Side-chain preferences of a nanobody against a GrpB family protein

The site on this GrpB family protein from Gammaproteobacteria mixes oily and charged surfaces. Aromatic and aliphatic side chains lie along a helical stretch flanked by lysine and arginine, next to a loop with exposed backbone. A binder must cover the nonpolar part without stripping water from polar groups that it cannot pair.

Target sequence: MNTNIAVVSYNSDWPHQFNKEKQAILAHLSKANVAALHHIGSTSVPQLCAKPIVDMLLEVNDLDKLDIESEKLRDLGYEIMGEFGIAGRRYFRKGIASRTHHLHAFLAGSDGVKRHLAFRDYLINLRFG

Starting nanobody (VHH) sequence: EVQLVESGGGLVQPGGSLTLSCAASGSTSNIKVMAWYRQAPGKKRELVAGIISGDAVLEMDSVKGRFTISRDNAKNSVYLQMNSLRAEDTAVYYCTAVTGDQVTKGLPKYWGQGTLVTVSS

Backbone model:
Amino acid sequence: MNTNIAVVSYNSDWPHQFNKEKQAILAHLSKANVAALHHIGSTSVPQLCAKPIVDMLLEVNDLDKLDIESEKLRDLGYEIMGEFGIAGRRYFRKGIASRTHHLHAFLAGSDGVKRHLAFRDYLINLRFG
Amino acid sequence: EVQLVESGGGLVQPGGSLTLSCAASGSTSNIKVMAWYRQAPGKKRELVAGIISGDAVLEMDSVKGRFTISRDNAKNSVYLQMNSLRAEDTAVYYCTAVTGDQVTKGLPKYWGQGTLVTVSS
Repeated sequence: MNTNIAVVSYNSDWPHQFNKEKQAILAHLSKANVAALHHIGSTSVPQLCAKPIVDMLLEVNDLDKLDIESEKLRDLGYEIMGEFGIAGRRYFRKGIASRTHHLHAFLAGSDGVKRHLAFRDYLINLRFG
Repeated sequence: EVQLVESGGGLVQPGGSLTLSCAASGSTSNIKVMAWYRQAPGKKRELVAGIISGDAVLEMDSVKGRFTISRDNAKNSVYLQMNSLRAEDTAVYYCTAVTGDQVTKGLPKYWGQGTLVTVSS
């Protein structure tokens, strides 16, 4: 729920904000379980006006192992939301008073991963294709 | 199936304004993107502006600052407010939609019939 967050002009710092958070997340998770971590959503598309929330897609090899490690993400300030309405997802959000990041985790190569990446790629093609 | 109906086109003088409307019907809950394309005489269709399900907005450089896209979810409608119109904005304007099961490279699957905008003194 981010009802107080307005759509703003593209901020060229959003890729840096993603990379900074990616480094923090990877430092807190077992590297053997992480297959990939992607910038997704509207802030991953240059020059797109968007709400300034960095959406991230984490591919893991084992969701149960991620569940065990999810307290480490709480140390980074993430709320642990579970599936939050999407089977096979683990959802985390950061910024209680002012949302800054959403983390969506799925098994590597799953349909959830494919859908998120396909949508990001579509938006990029819409802007620059 | 999605059906799109545009309205609001017409003749306007340079510097004038028009509001285009696009009403969507049918299986609208799965729409991820609604966008306006235009086709000027002798030219290819080009993207003008789009609005994404998360309220993100894309306005192409040729119209940025002059056109504003908005949405009314209760009416399943998208609007294009066109200000400071120029002769080169003369075109048939098409409303389009992309559903989640059809997010692929290429042009949108669903198109309206188009509405003509003529900017002439």

All structures and binding effects described here are computed, and none has been measured. Numbering runs sequentially along each chain and follows no antibody scheme. Each step makes one or two swaps in the incumbent, the best design so far.

The first step is A56I+V57M in CDR2, where Ala56 rests on target Leu48 and Ala50, and Val57 shares a backbone hydrogen bond with target Cys49. For this binder, the pair is predicted to hinder binding and is dropped. The variant has no reliable placement, so crowding against the target loop is only a possible cause.

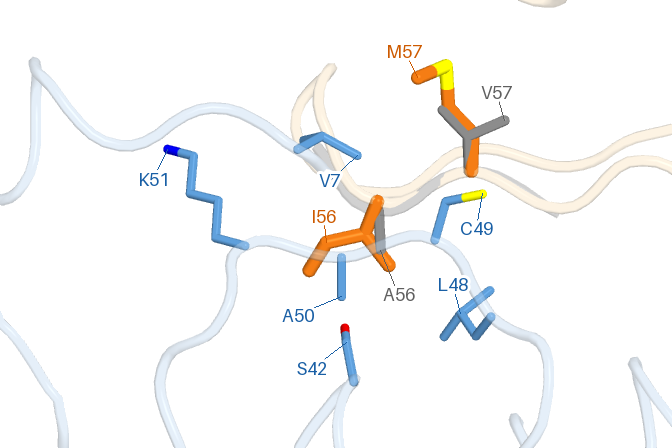
A56I+V57M is laid onto the earlier pose near target Leu48, Cys49 and Ala50, with old side chains gray, new ones orange and target residues blue. The close-ups each come from a single predicted structure, whose polar contacts are dashed; some don't hold up in repeat predictions, and the text doesn't count them.

V103I+T104F alters CDR3, where Val103 lies against target Phe119 and Tyr122, and Thr104 grazes Tyr122. The resulting binder is predicted to outperform the incumbent, and both swaps are kept. Phe104 meets target Ala118 and binder Val33 gains target Phe119, while Ile103 holds no consistent contact in this model. Added nonpolar surface may explain the gain, though neither swap can be credited alone.

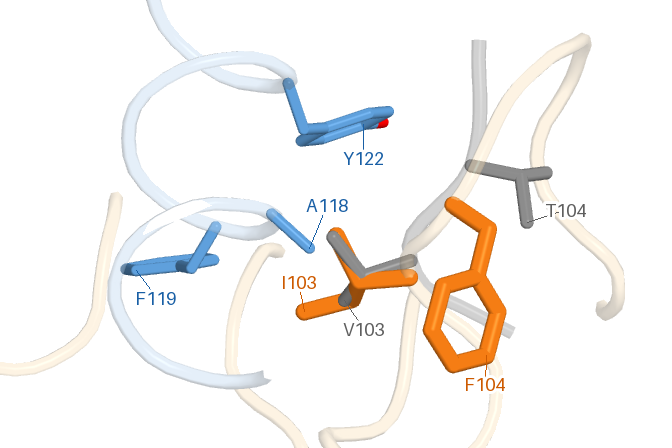
V103I+T104F is shown with target Ala118, Phe119 and Tyr122.

D101E lengthens a CDR3 aspartate that just reaches target Arg115. The prediction is that this is probably a worse binder, so Asp101 stays. The glutamate variant cannot be placed with confidence. Since the charge is unchanged, side-chain length or flexibility presumably matters here.

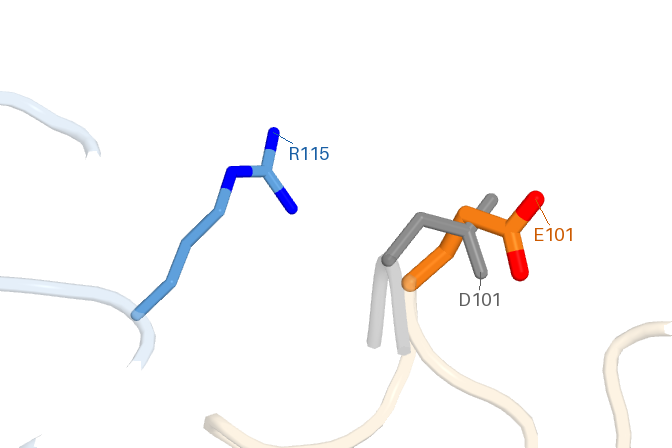
D101E is shown beside target Arg115.

A56I+V57M is now applied alongside the new CDR3, again replacing the binder residues that meet target Leu48, Cys49 and Ala50. It is predicted to be strongly affinity-reducing and is discarded. Once more, no dependable pose emerges. A branched isoleucine may not fit where alanine sits, but the methionine could also contribute.

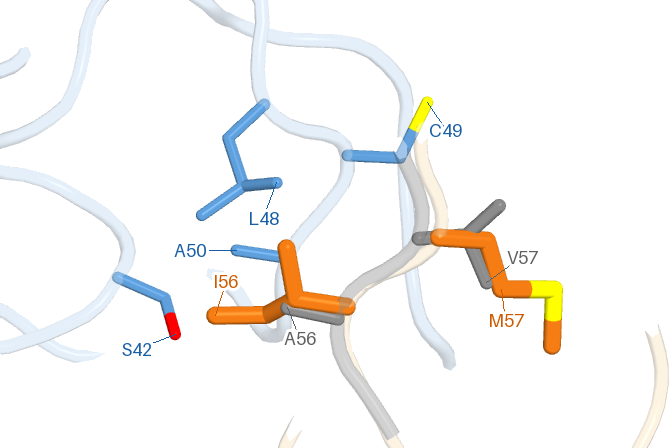
A56I+V57M is overlaid on the incumbent's pose near target Ser42, Leu48, Cys49 and Ala50.

K109P replaces a CDR3 lysine that has no lasting contact with the target. For this binder, the swap is predicted to help binding greatly, and it is carried forward. Pro109 also stays off the target, but the interface shifts. Binder Asp101 forms a salt bridge with target Arg115, Ile103 takes over target Ala118 from Phe104, and Val33 trades target Phe119 for Tyr122. The salt bridge from binder Asp61 to target Arg127 is lost. Proline restricts the backbone, so it plausibly holds CDR3 in a shape that suits the helix.

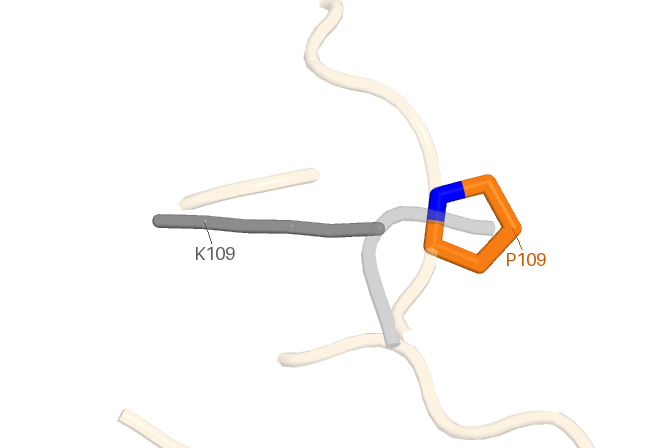
K109P is shown with no target residue close enough to draw.

V33L+I52R changes CDR1 Val33, which touches target Tyr122, and CDR2 Ile52, which covers target Phe119 and Leu123. This binder is expected to underperform the incumbent by a wide margin. Leu33 moves to target Leu126, Arg52 retains the isoleucine's partners and hydrogen bonds to target Ser42, and binder Ala56 loses target Ala50. Burying a charge on an oily patch may cost more than the new bond returns, although the larger leucine could share the blame.

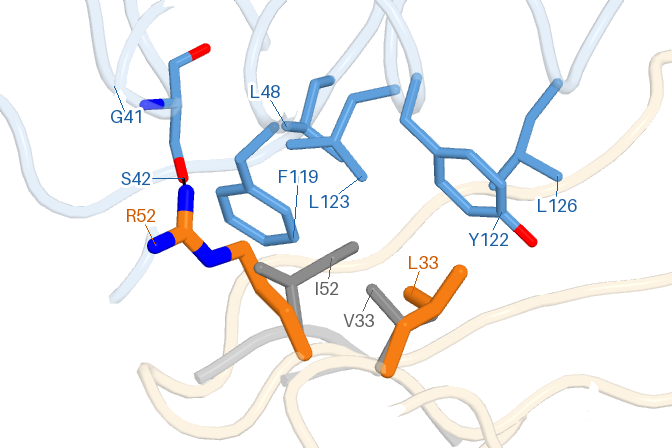
V33L+I52R is shown with target Ser42, Phe119, Tyr122, Leu123 and Leu126.

V57R+I103V puts a charge on the backbone partner of target Cys49 and shortens Ile103, which now rests on target Ala118, Phe119 and Tyr122. In the prediction this is probably a neutral change, and the incumbent stands. Both positions keep their contacts, and binder Val33 regains target Phe119. A main-chain hydrogen bond needs no particular side chain, which may explain the tolerance for arginine.

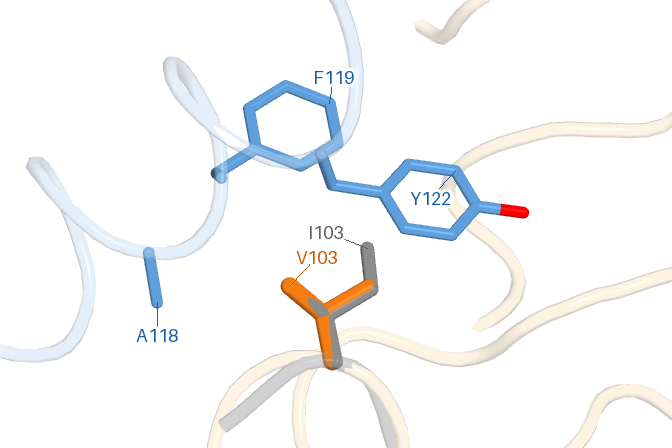
I103V is shown against target Ala118, Phe119 and Tyr122.

I103R+F104W replaces the same isoleucine and its neighbour Phe104, which now lies along target Lys114 and Arg115. The computed effect is sharply affinity-reducing. No trustworthy pose results. Charge on the target's aromatic patch and the bulk of tryptophan are both plausible causes.

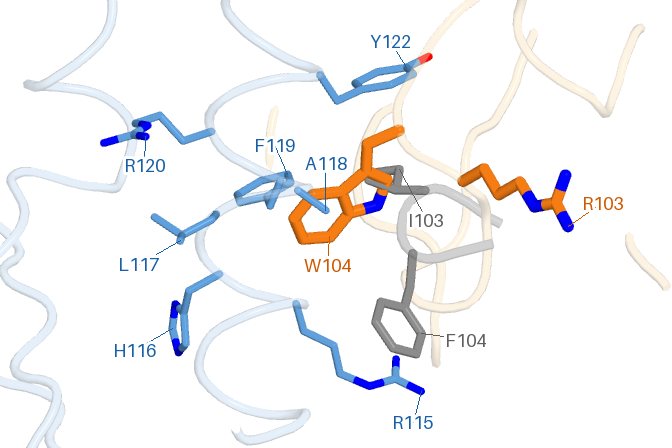
I103R+F104W is laid onto the incumbent's pose near target Arg115, Ala118, Phe119 and Tyr122.

V57S+F104L puts a small polar residue opposite target Cys49 and removes the ring beside target Lys114 and Arg115. For this binder, the pair is expected to hinder binding. Both new residues keep those partners, but binder Leu58 loses target Leu126. Leucine may cover the long basic side chains less well than a flat ring does, or serine may loosen CDR2.

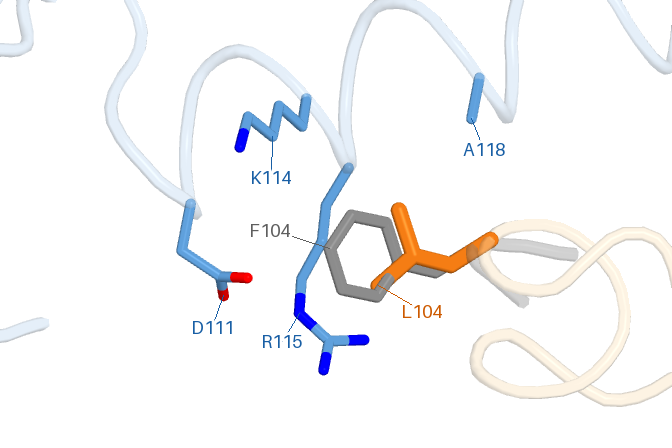
F104L is shown with target Asp111, Lys114, Arg115 and Ala118.

V57D+L58W changes the partner of target Cys49 together with Leu58, which leans on target Leu126 and Arg127. The binder is predicted to perform like the incumbent, and neither swap is kept. The backbone bond survives, and Trp58 adds target Leu48 as binder Ala56 loses it. Binder Gly54 and Asp55 gain backbone hydrogen bonds with target Lys51, and Met60 reaches target Arg127. These extra contacts do not explain the unchanged outcome.

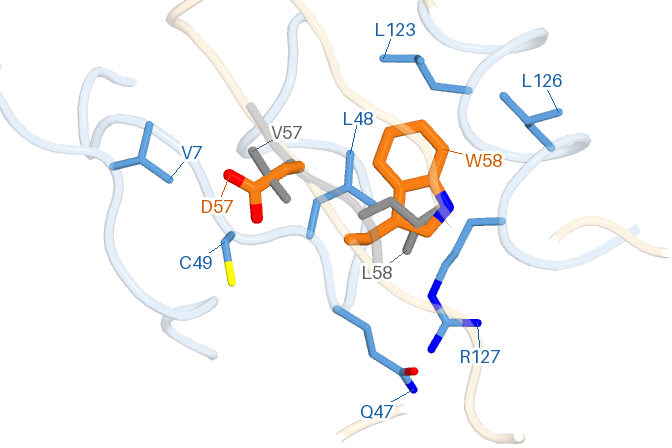
V57D+L58W is shown with target Leu48, Cys49, Leu126 and Arg127.

I103N+F104E puts polar groups in place of the binder side chains covering target Lys114, Arg115, Ala118, Phe119 and Tyr122. The modelled result is probably a much worse binder, and its position on the target is uncertain. Glutamate looks like a natural partner for the basic residues, but any attraction seems too small to replace the lost nonpolar packing.

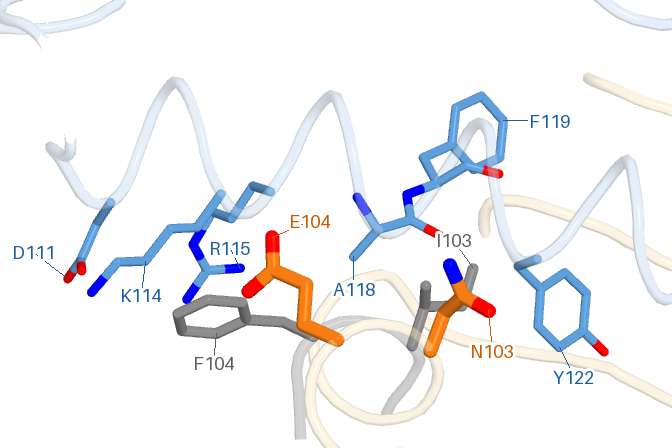
I103N+F104E is overlaid on the incumbent's pose near target Lys114, Arg115, Phe119 and Tyr122.

V33A trims the CDR1 valine that sits against target Tyr122. The swap is predicted to be affinity-reducing, so valine stays. Ala33 still touches that tyrosine, but probably fills the space beside the ring less completely.

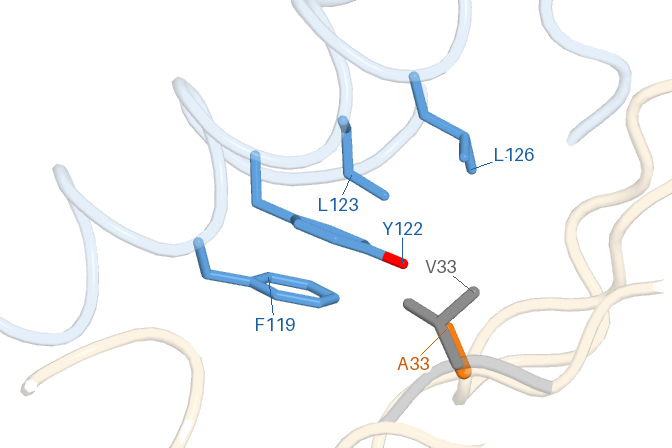
V33A is shown with target Phe119, Tyr122, Leu123 and Leu126.

V98W+G100Y adds rings to CDR3, where Val98 contacts target Tyr122 and Gly100 brushes target Arg115. For this binder, the pair is predicted to hinder binding severely. The model settles on no clear pose. The rings may lack room, or the loop may need the backbone freedom of glycine.

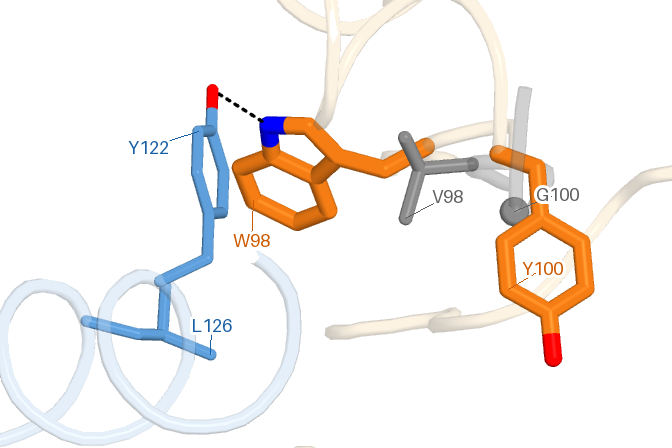
V98W+G100Y is shown with target Tyr122 and Leu126.

K32Y+I103L replaces CDR1 Lys32, which lies on target Phe119, and Ile103, which spans target Ala118, Phe119 and Tyr122. This binder is expected to fall far short of the incumbent. Tyr32 keeps target Phe119 and hydrogen bonds to target Arg115, whose salt bridge with binder Asp101 disappears. Leu103 gives up target Ala118 to binder Phe104, which leaves target Lys114. Tyrosine may compete for the arginine, or leucine's different branching may unseat CDR3.

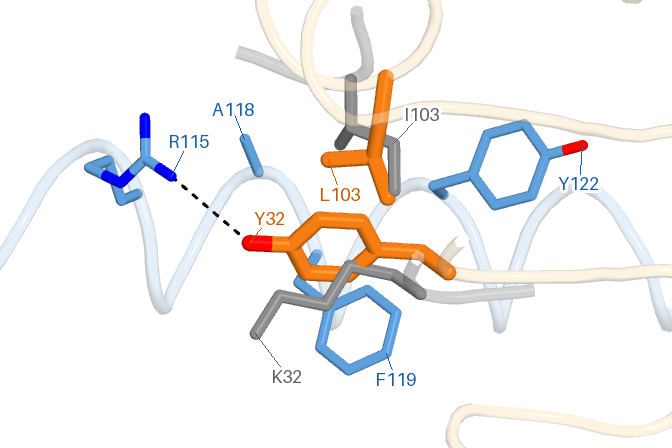
K32Y+I103L is shown with target Arg115, Ala118, Phe119 and Tyr122.

S53A removes the hydroxyl from a CDR2 serine at the fringe of target Phe119. By prediction it is probably a neutral change, and serine is retained. Ala53 makes no persistent contact, suggesting that this side chain contributes little.

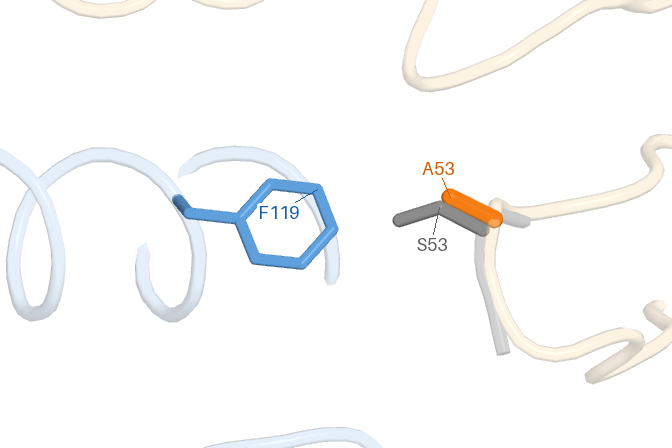
S53A is shown near target Phe119.

G54D+V57I changes Gly54, in glancing contact with target Lys51, and Val57, bonded to target Cys49. The pair is predicted to be affinity-enhancing and enters the incumbent. Asp54 hydrogen bonds to target Ser42, and Ile57 preserves the backbone bond. Binder Ile52 shifts from target Phe119 to Leu48, and Met60 meets target Arg127. The new polar bond may anchor CDR2, though this step does not separate the two swaps.

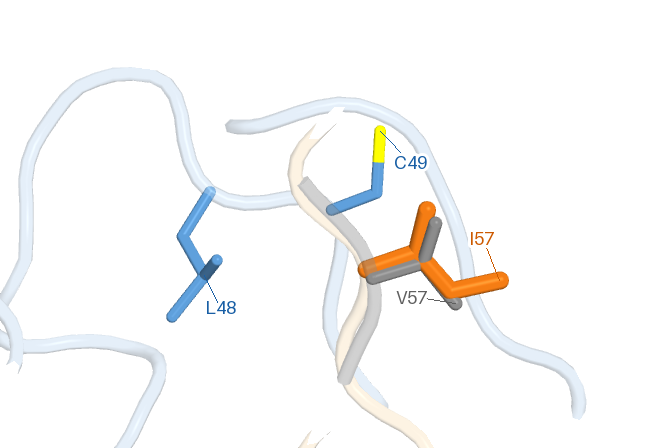
V57I is shown with target Leu48 and Cys49.

D54Q exchanges the aspartate bonded to target Ser42 for a longer, neutral amide. For this binder, it is predicted to hinder binding, so Asp54 stays. Gln54 finds no stable partner, binder Ile52 returns from target Leu48 to Phe119, and Met60 leaves target Arg127. This reversal suggests that the aspartate supports the rearranged CDR2.

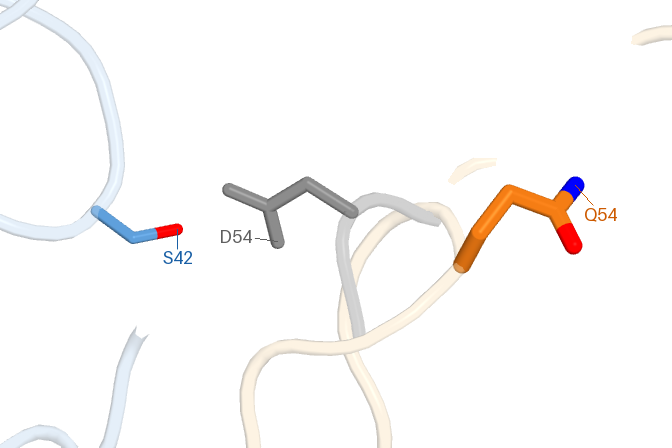
D54Q is shown near target Ser42.

The best design overall carries G54D+V57I+V103I+T104F+K109P. It is predicted to bind far better than the start, and its interface is modelled with confidence.

Final sequence: EVQLVESGGGLVQPGGSLTLSCAASGSTSNIKVMAWYRQAPGKKRELVAGIISDDAILEMDSVKGRFTISRDNAKNSVYLQMNSLRAEDTAVYYCTAVTGDQIFKGLPPYWGQGTLVTVSS

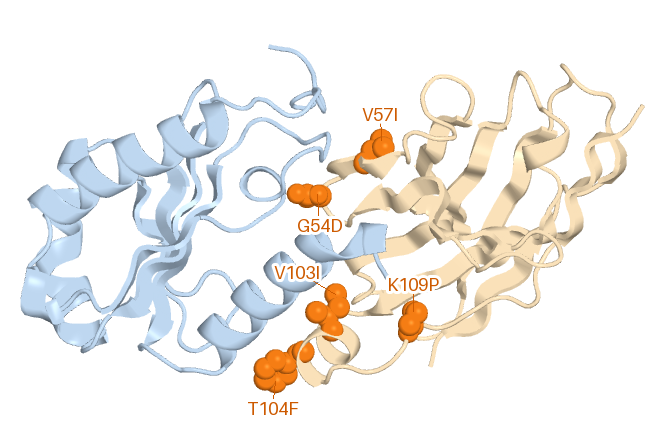
The final complex is shown with the target pale blue, the binder pale orange and the side chains that differ from the start as orange spheres.

The predictions favor compact nonpolar side chains over the target helix. Binder Val33, Val98 and Ile103 gather around target Tyr122, Lys32 lies on target Phe119, Ile52 covers target Leu48 and Leu123, and Leu47 and Leu58 meet target Leu126. Valine also appears acceptable at binder position 103. At the basic end of the helix, the favored arrangement has binder Phe104 along target Lys114 and Arg115, and the short Asp101 paired with that arginine. Proline at binder position 109 is strongly favored, apparently for its effect on loop shape.

In CDR2, the predictions favor Asp54 bonded to target Ser42, with Asp55 paired to target Lys51 and a small Ala56 against the target loop. Binder position 57 holds target Cys49 through its backbone and accepts varied side chains. The predictions argue against shrinking binder Val33, lengthening Asp101 or replacing Asp54 with glutamine. On the evidence of paired swaps only, they also discourage charged or polar replacements at binder positions 52, 103 and 104, added bulk at 56, 98 and 100, and Tyr32 combined with Leu103.